# Editing a minibinder against a Stackebrandtia MarR family protein

The target is a MarR family protein from Stackebrandtia.

Target sequence: MNETHTLTWPSFAEHIGRFLENKGMTGAPGRVLGWLLVCQPAHQSAEELATGLQLSRGSVSMAVNSLQVAGAVERIKLPGKRATYYRMKPGFWLNEATSKAQLARQWSRLAEQGITELSQDPDFDAGRLEETRNVYEFLAEHYERIELSWREQNGDPSAT

Starting binder sequence: MSKEQLRRNLRRLEAMEKSKKREVRELLRNAKGQQEYDDISVNGFFALEGIWMGIEEVKKELAQ

Modelled complex:
Amino acid sequence: MNETHTLTWPSFAEHIGRFLENKGMTGAPGRVLGWLLVCQPAHQSAEELATGLQLSRGSVSMAVNSLQVAGAVERIKLPGKRATYYRMKPGFWLNEATSKAQLARQWSRLAEQGITELSQDPDFDAGRLEETRNVYEFLAEHYERIELSWREQNGDPSAT
Amino acid sequence: MSKEQLRRNLRRLEAMEKSKKREVRELLRNAKGQQEYDDISVNGFFALEGIWMGIEEVKKELAQ
Repeated sequence: MNETHTLTWPSFAEHIGRFLENKGMTGAPGRVLGWLLVCQPAHQSAEELATGLQLSRGSVSMAVNSLQVAGAVERIKLPGKRATYYRMKPGFWLNEATSKAQLARQWSRLAEQGITELSQDPDFDAGRLEETRNVYEFLAEHYERIELSWREQNGDPSAT
Repeated sequence: MSKEQLRRNLRRLEAMEKSKKREVRELLRNAKGQQEYDDISVNGFFALEGIWMGIEEVKKELAQ
């Protein structure tokens, strides 16, 4: 019925925080992200984060701000609640791969536009824009293949 | 892509990882206050994640 070993989500949040720290997300952001990945309920107020992680409200505010700018966490308002709540942004991890691919394609398209628009200028050297296009086309294709491989392994319906 | 090109790309990506790690550590050491520290920490992690994804894909292709 229930597992014989004991796992609590606050303990596992700490484990995730240490993992993120070892991978380079040091300080309060990794601890906040680890908490939000497993917390119950999935939305947490700044006070709940501060209490659970033993951080000041200011530290929580700054960590959450960095995670929001990165697109990992979102701010929400609940009906009848004055406090602001935070949660993992739905789909963040998969959106990371998609966002990198899309940005790379935007760079490649911009480079191609410049090559085309400046082609008649005898002083224009296309080399740097050509390299930009080629590198970012390679990266876009690579990130797209990673996303497709993930969807295939995890049973998502193929979209394209 | 040939295995030799894949090995060159792997070396390039591994060098990028080392350089980015060093850059992030220096920025963290010189950070002025927690907001700047946290921004460097979060942005550095996600930049490294992109490099790690590339490294793993090249290793997977080399293993075929």

All structures and binding outcomes here are computed predictions, not laboratory measurements.

## Round 1: G54→N

The binder's G54, in helix 2, only grazes the target's H142. With G54→N, the binder is expected to bind less tightly, so the starting sequence remains the working design. N54 brushes the target's L139 and Y143, contacts too faint to explain the loss.

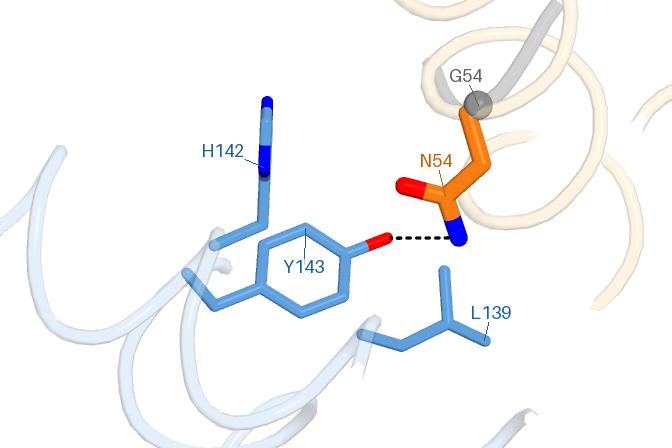
G54→N, with the old residue in gray, the new one in orange and target residues L139, H142 and Y143 in blue. Dashes in these pictures mark polar contacts in a single prediction; the text counts only contacts that most of the models share.

## Round 2: V42→E and M53→I

In helix 2, V42 rests against the target's P29, S66 and L67, and M53 against its I146. With both edits present, the predicted hold loosens sharply, and they are dropped. The variant cannot be placed reliably on the target. Burying a charge in the largely nonpolar site around position 42 is a likely cause, although neither edit is tested alone.

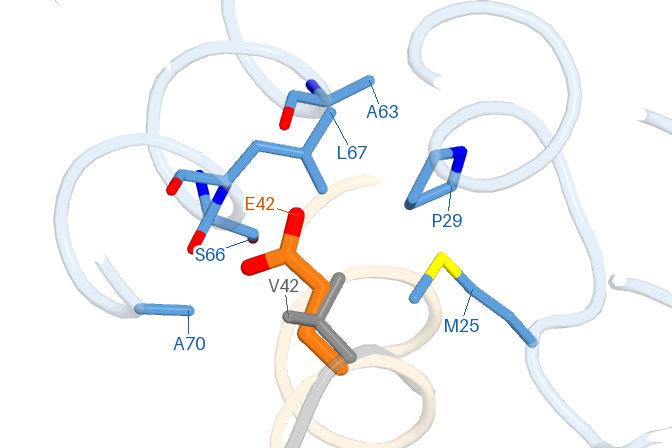
V42→E overlaid on the earlier pose, near target residues P29, S66 and L67.

## Round 3: D39→S, F46→W and W52→Y

Along helix 2, D39 hydrogen-bonds to the target's S66, F46 nestles among its M25, A70, F92, W93 and E96, and W52 meets its K23. The edited binder is predicted to bind worse and is set aside.

S39 and Y52 hardly reach their partners. W46 gains a backbone hydrogen bond to the target's K100 but leaves A70 and W93, and the binder's Q35 loses its hydrogen bonds. Any of these losses could contribute.

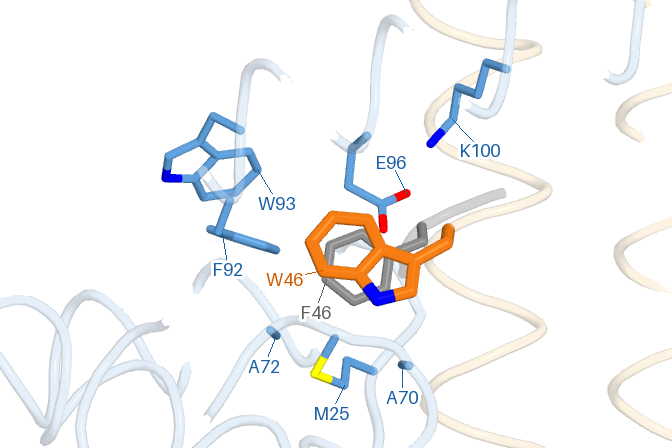
F46→W among target residues M25, A70, F92, W93, E96 and K100.

## Round 4: Q34→L

Q34, in helix 2, hydrogen-bonds to the side chain and backbone of the target's S59 and lies against S59 and M62. Q34→L greatly weakens predicted binding and is rejected. No dependable binding arrangement emerges, possibly because leucine lacks the amide that makes those bonds.

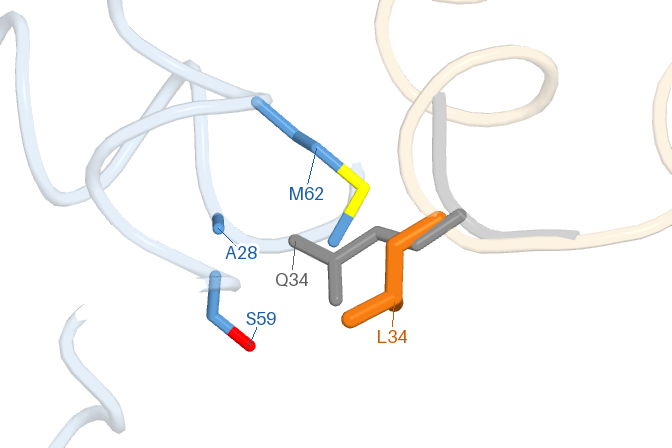
Q34→L overlaid on the earlier pose, near target residues A28, S59 and M62.

## Round 5: Q34→P

Here proline replaces the same glutamine beside the target's S59 and M62. Modelled binding is greatly diminished, and Q34 stays. The binder's placement is again uncertain. Proline may distort the helix, but the loss shared with leucine points to the missing amide.

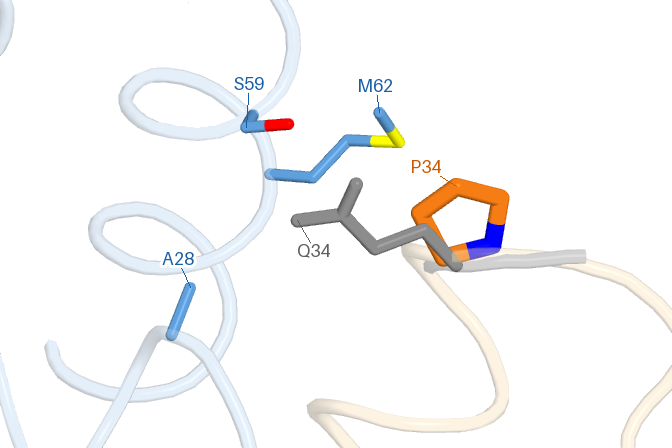
Q34→P overlaid on the earlier pose, near target residues A28, S59 and M62.

## Round 6: Y37→F and F45→L

In helix 2, Y37 leans on and hydrogen-bonds to the target's T26, while F45 covers its L20, K23 and M25. With these edits, the binder is expected to bind far less tightly, and the pair is discarded. The complex is too uncertain to show whether the lost hydroxyl or the lost ring matters more.

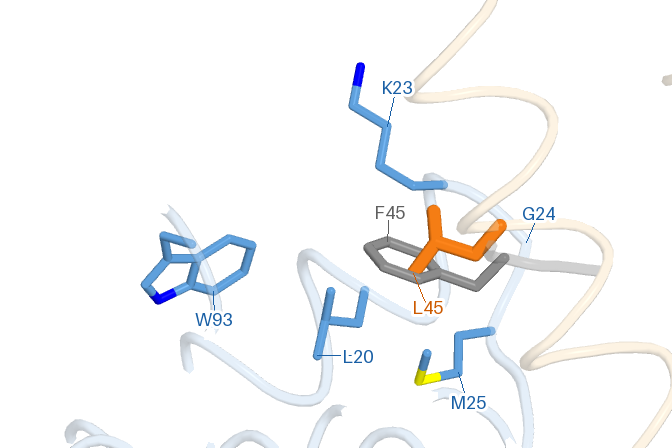
F45→L beside target residues L20, K23 and M25.

## Round 7: Y37→F

This edit alone removes the hydroxyl from Y37, the partner of the target's T26. The predicted hold stays about the same, and the working design keeps tyrosine. F37 still rests on T26, now joined by the binder's S41, while Q34 loses some contact with the target's S59. The hydroxyl appears dispensable, which implicates F45→L in round 6: leucine probably fills that site less well than a ring.

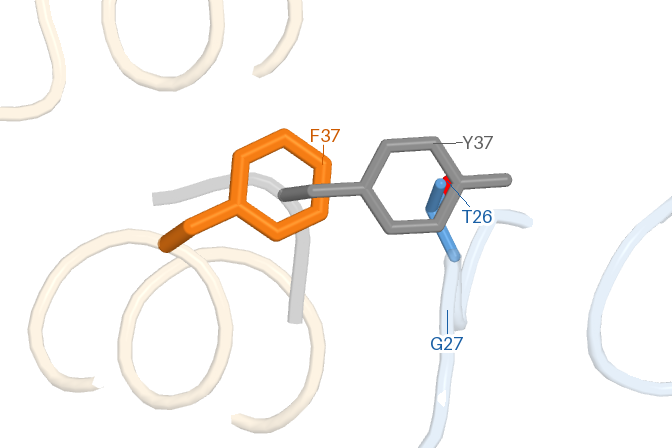
Y37→F beside target residues T26 and G27.

## Round 8: L28→K

L28, in helix 1, makes only glancing contact with the target's T26. With L28→K in place, the binder is predicted to bind better and becomes the working design. K28 hydrogen-bonds to T26 and the backbone of G24 in a target loop. Its long, amine-tipped side chain likely suits oxygens to which leucine cannot bond.

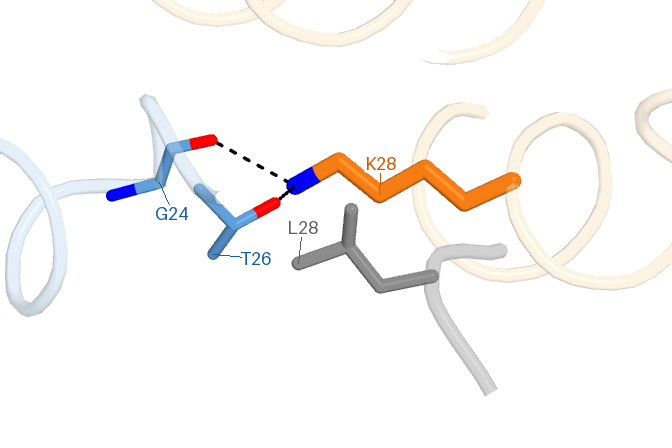
L28→K beside target residues G24 and T26.

## Round 9: Q35→P and G50→F

Q35 hydrogen-bonds to the target's S66 and M62 backbone and lies against M62 and N65. The backbone of the binder's G50 bonds to the target's Y143. These helix 2 edits greatly weaken computed binding and are dropped. No reliable complex results. Proline removes the bonding amide and phenylalanine may crowd a close approach, but their effects are not separated.

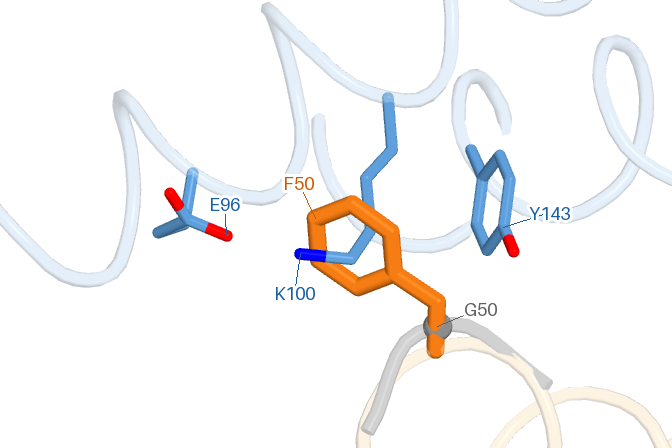
G50→F overlaid on the earlier pose, near target residues E96, K100 and Y143.

## Round 10: L48→Y and E61→G

In helix 2, L48 skims the target's K23, while E61 touches and hydrogen-bonds to its H142 and forms a salt bridge with its R145. Predicted binding is diminished by the pair, and neither is kept.

Y48 bonds to the target backbone at K23 and G24, but G61 makes no lasting contact, and packing shifts around the target's V135, F138 and Y143. Losing E61 to helix-weakening glycine may outweigh the new bonds.

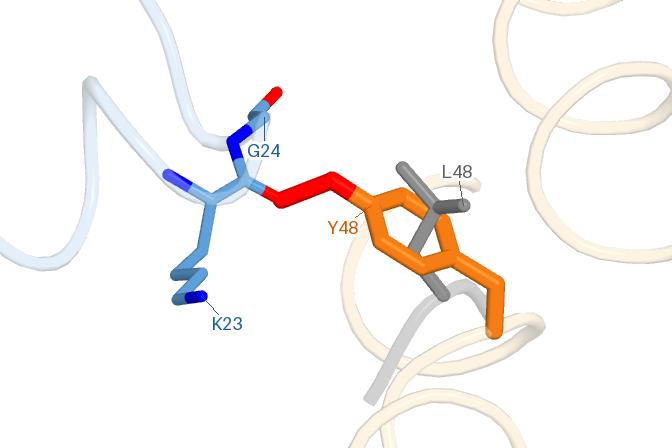
L48→Y beside target residues K23 and G24.

## Round 11: M16→E and Q35→V

M16, in helix 1, sits against the target's Y136, and Q35 engages its M62, N65 and S66. With both edits, the binder is expected to bind much less tightly, so the working design stands.

E16 scarcely reaches Y136, and V35 retains only packing against M62. The binder's D38 and D39 also lose hydrogen bonds. As in round 9, removing Q35 may unsettle this polar network, though the new charge at position 16 could share the blame.

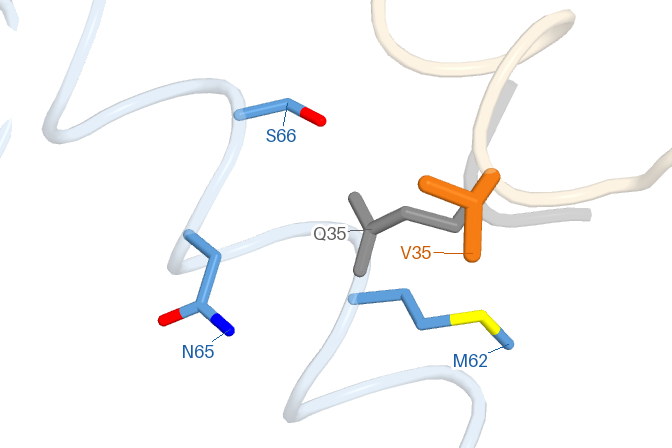
Q35→V beside target residues M62, N65 and S66.

## Round 12: D38→V, S41→I and V42→Y

In helix 2, D38 and S41 hydrogen-bond to the target backbone at A63 and T26, respectively, and both D38 and V42 touch its P29. With all three edits present, the predicted hold loosens severely, and none is retained. The variant has no well-defined placement. Lost hydrogen bonds and crowding at position 42 are both plausible causes.

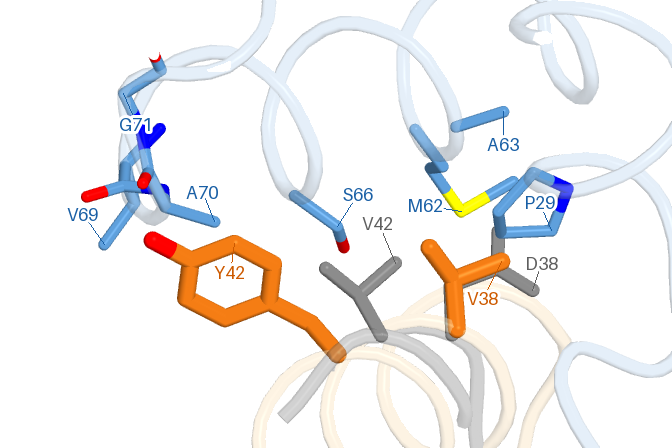
V42→Y and D38→V overlaid on the earlier pose, near target residues P29, A63, S66 and A70.

## Round 13: D38→W, V42→L and W52→Y

D38 and V42 share the target's P29, and W52 lies along its K23. With these edits in place, the binder is predicted to bind far worse and is discarded. Its position on the target is unresolved. Every variant replacing V42 fares this way, suggesting a site sized for valine, although each carries other edits.

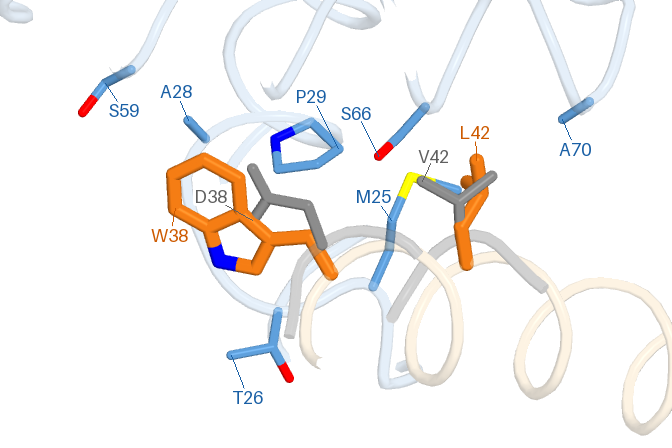
D38→W and V42→L near target residues M25, P29, S59 and S66.

## Round 14: R12→A and V58→A

R12, in helix 1, contacts the target's E131 and V135, and V58, in helix 2, contacts its F138. The pair strengthens predicted binding and enters the working design.

A12 keeps E131 and A58 keeps F138. The binder's L13 now also reaches F138, while E61 loses its hydrogen bond to the target's H142. Small, helix-favoring alanines may let the surfaces settle together, but neither earns separate credit.

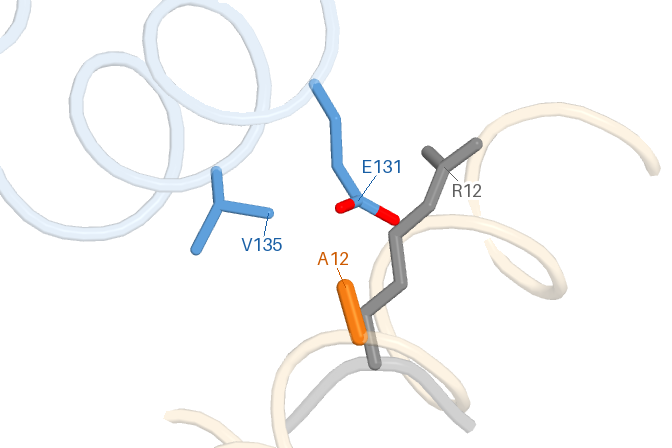
R12→A beside target residues E131 and V135.

## Round 15: M1→L, D38→Y and M53→D

M1, in the binder's opening loop, touches the target's F138. D38 engages the target's P29 and A63, and M53 now only brushes its H142 and I146. Modelled binding is enhanced by these edits, and all three are carried forward.

L1 stays on F138. Y38 gives up a hydrogen bond but spreads across the target's G27, A28, P29, S59, M62 and A63. D53 touches and hydrogen-bonds to the target's Y143, replacing the bond from G50. The binder's E49 gains a salt bridge to the target's K100, while Q34 loses some contact with S59. Broader aromatic packing and the new polar contacts may both help.

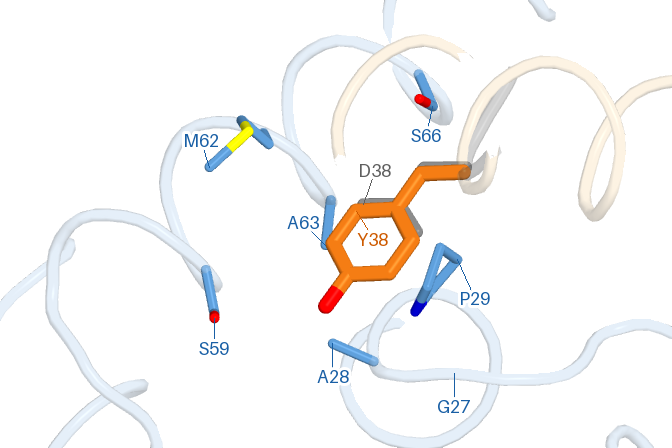
D38→Y among target residues G27, A28, P29, S59, M62 and A63.

## Round 16: L1→M, N43→Q and E61→L

L1 and E61 both touch the target's F138, and E61 pairs with its R145. N43, in helix 2, grazes the target's A70. With these edits, the binder is expected to bind about as tightly, and the working design is unchanged.

M1 and L61 both meet F138, and Q43 only skims the target's V69 and A70. The lost salt bridge seems dispensable, unless the other edits compensate.

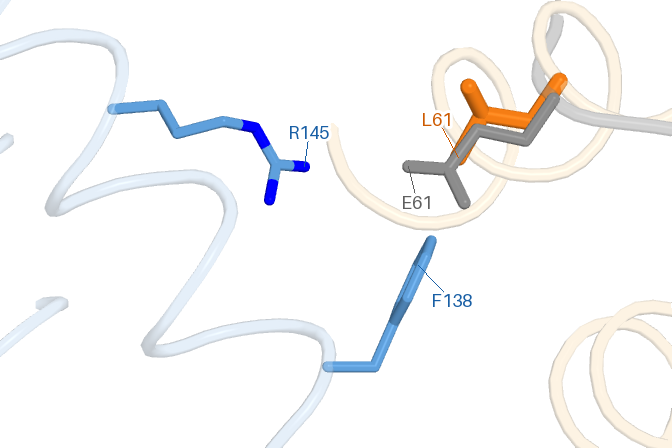
E61→L beside target residues F138 and R145.

## The design with M1→L, R12→A, L28→K, D38→Y, M53→D and V58→A

The best design comes from round 15. It has a confidently modelled interface and is predicted to bind far better than the start.

Final sequence: LSKEQLRRNLRALEAMEKSKKREVRELKRNAKGQQEYYDISVNGFFALEGIWDGIEEAKKELAQ

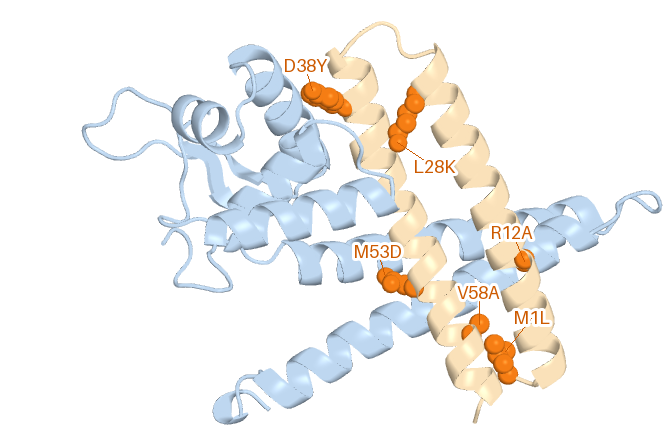
The final complex, with the target pale blue, the binder pale orange and side chains that differ from the start as orange spheres.

The predictions favor an interface carried by binder helix 2. Glutamines at 34 and 35 supply hydrogen bonds around the target's S59, M62 and S66, while compact V42 and aromatic F45 and F46 cover the nonpolar surface around its M25. Position 37 accepts tyrosine or phenylalanine.

Lysine at 28, bonding to the target's G24 and T26, is the only gain traced to a single edit. In combination, the predictions also favor tyrosine at 38, aspartate at 53 and alanines at 12 and 58, with nonpolar packing around the target's F138.

They disfavor leucine or proline at 34, asparagine at 54 and, by inference, leucine at 45. Combined edits further suggest avoiding charge or extra bulk at 42, loss of the amide at 35, a large ring at 50 and glycine at 61.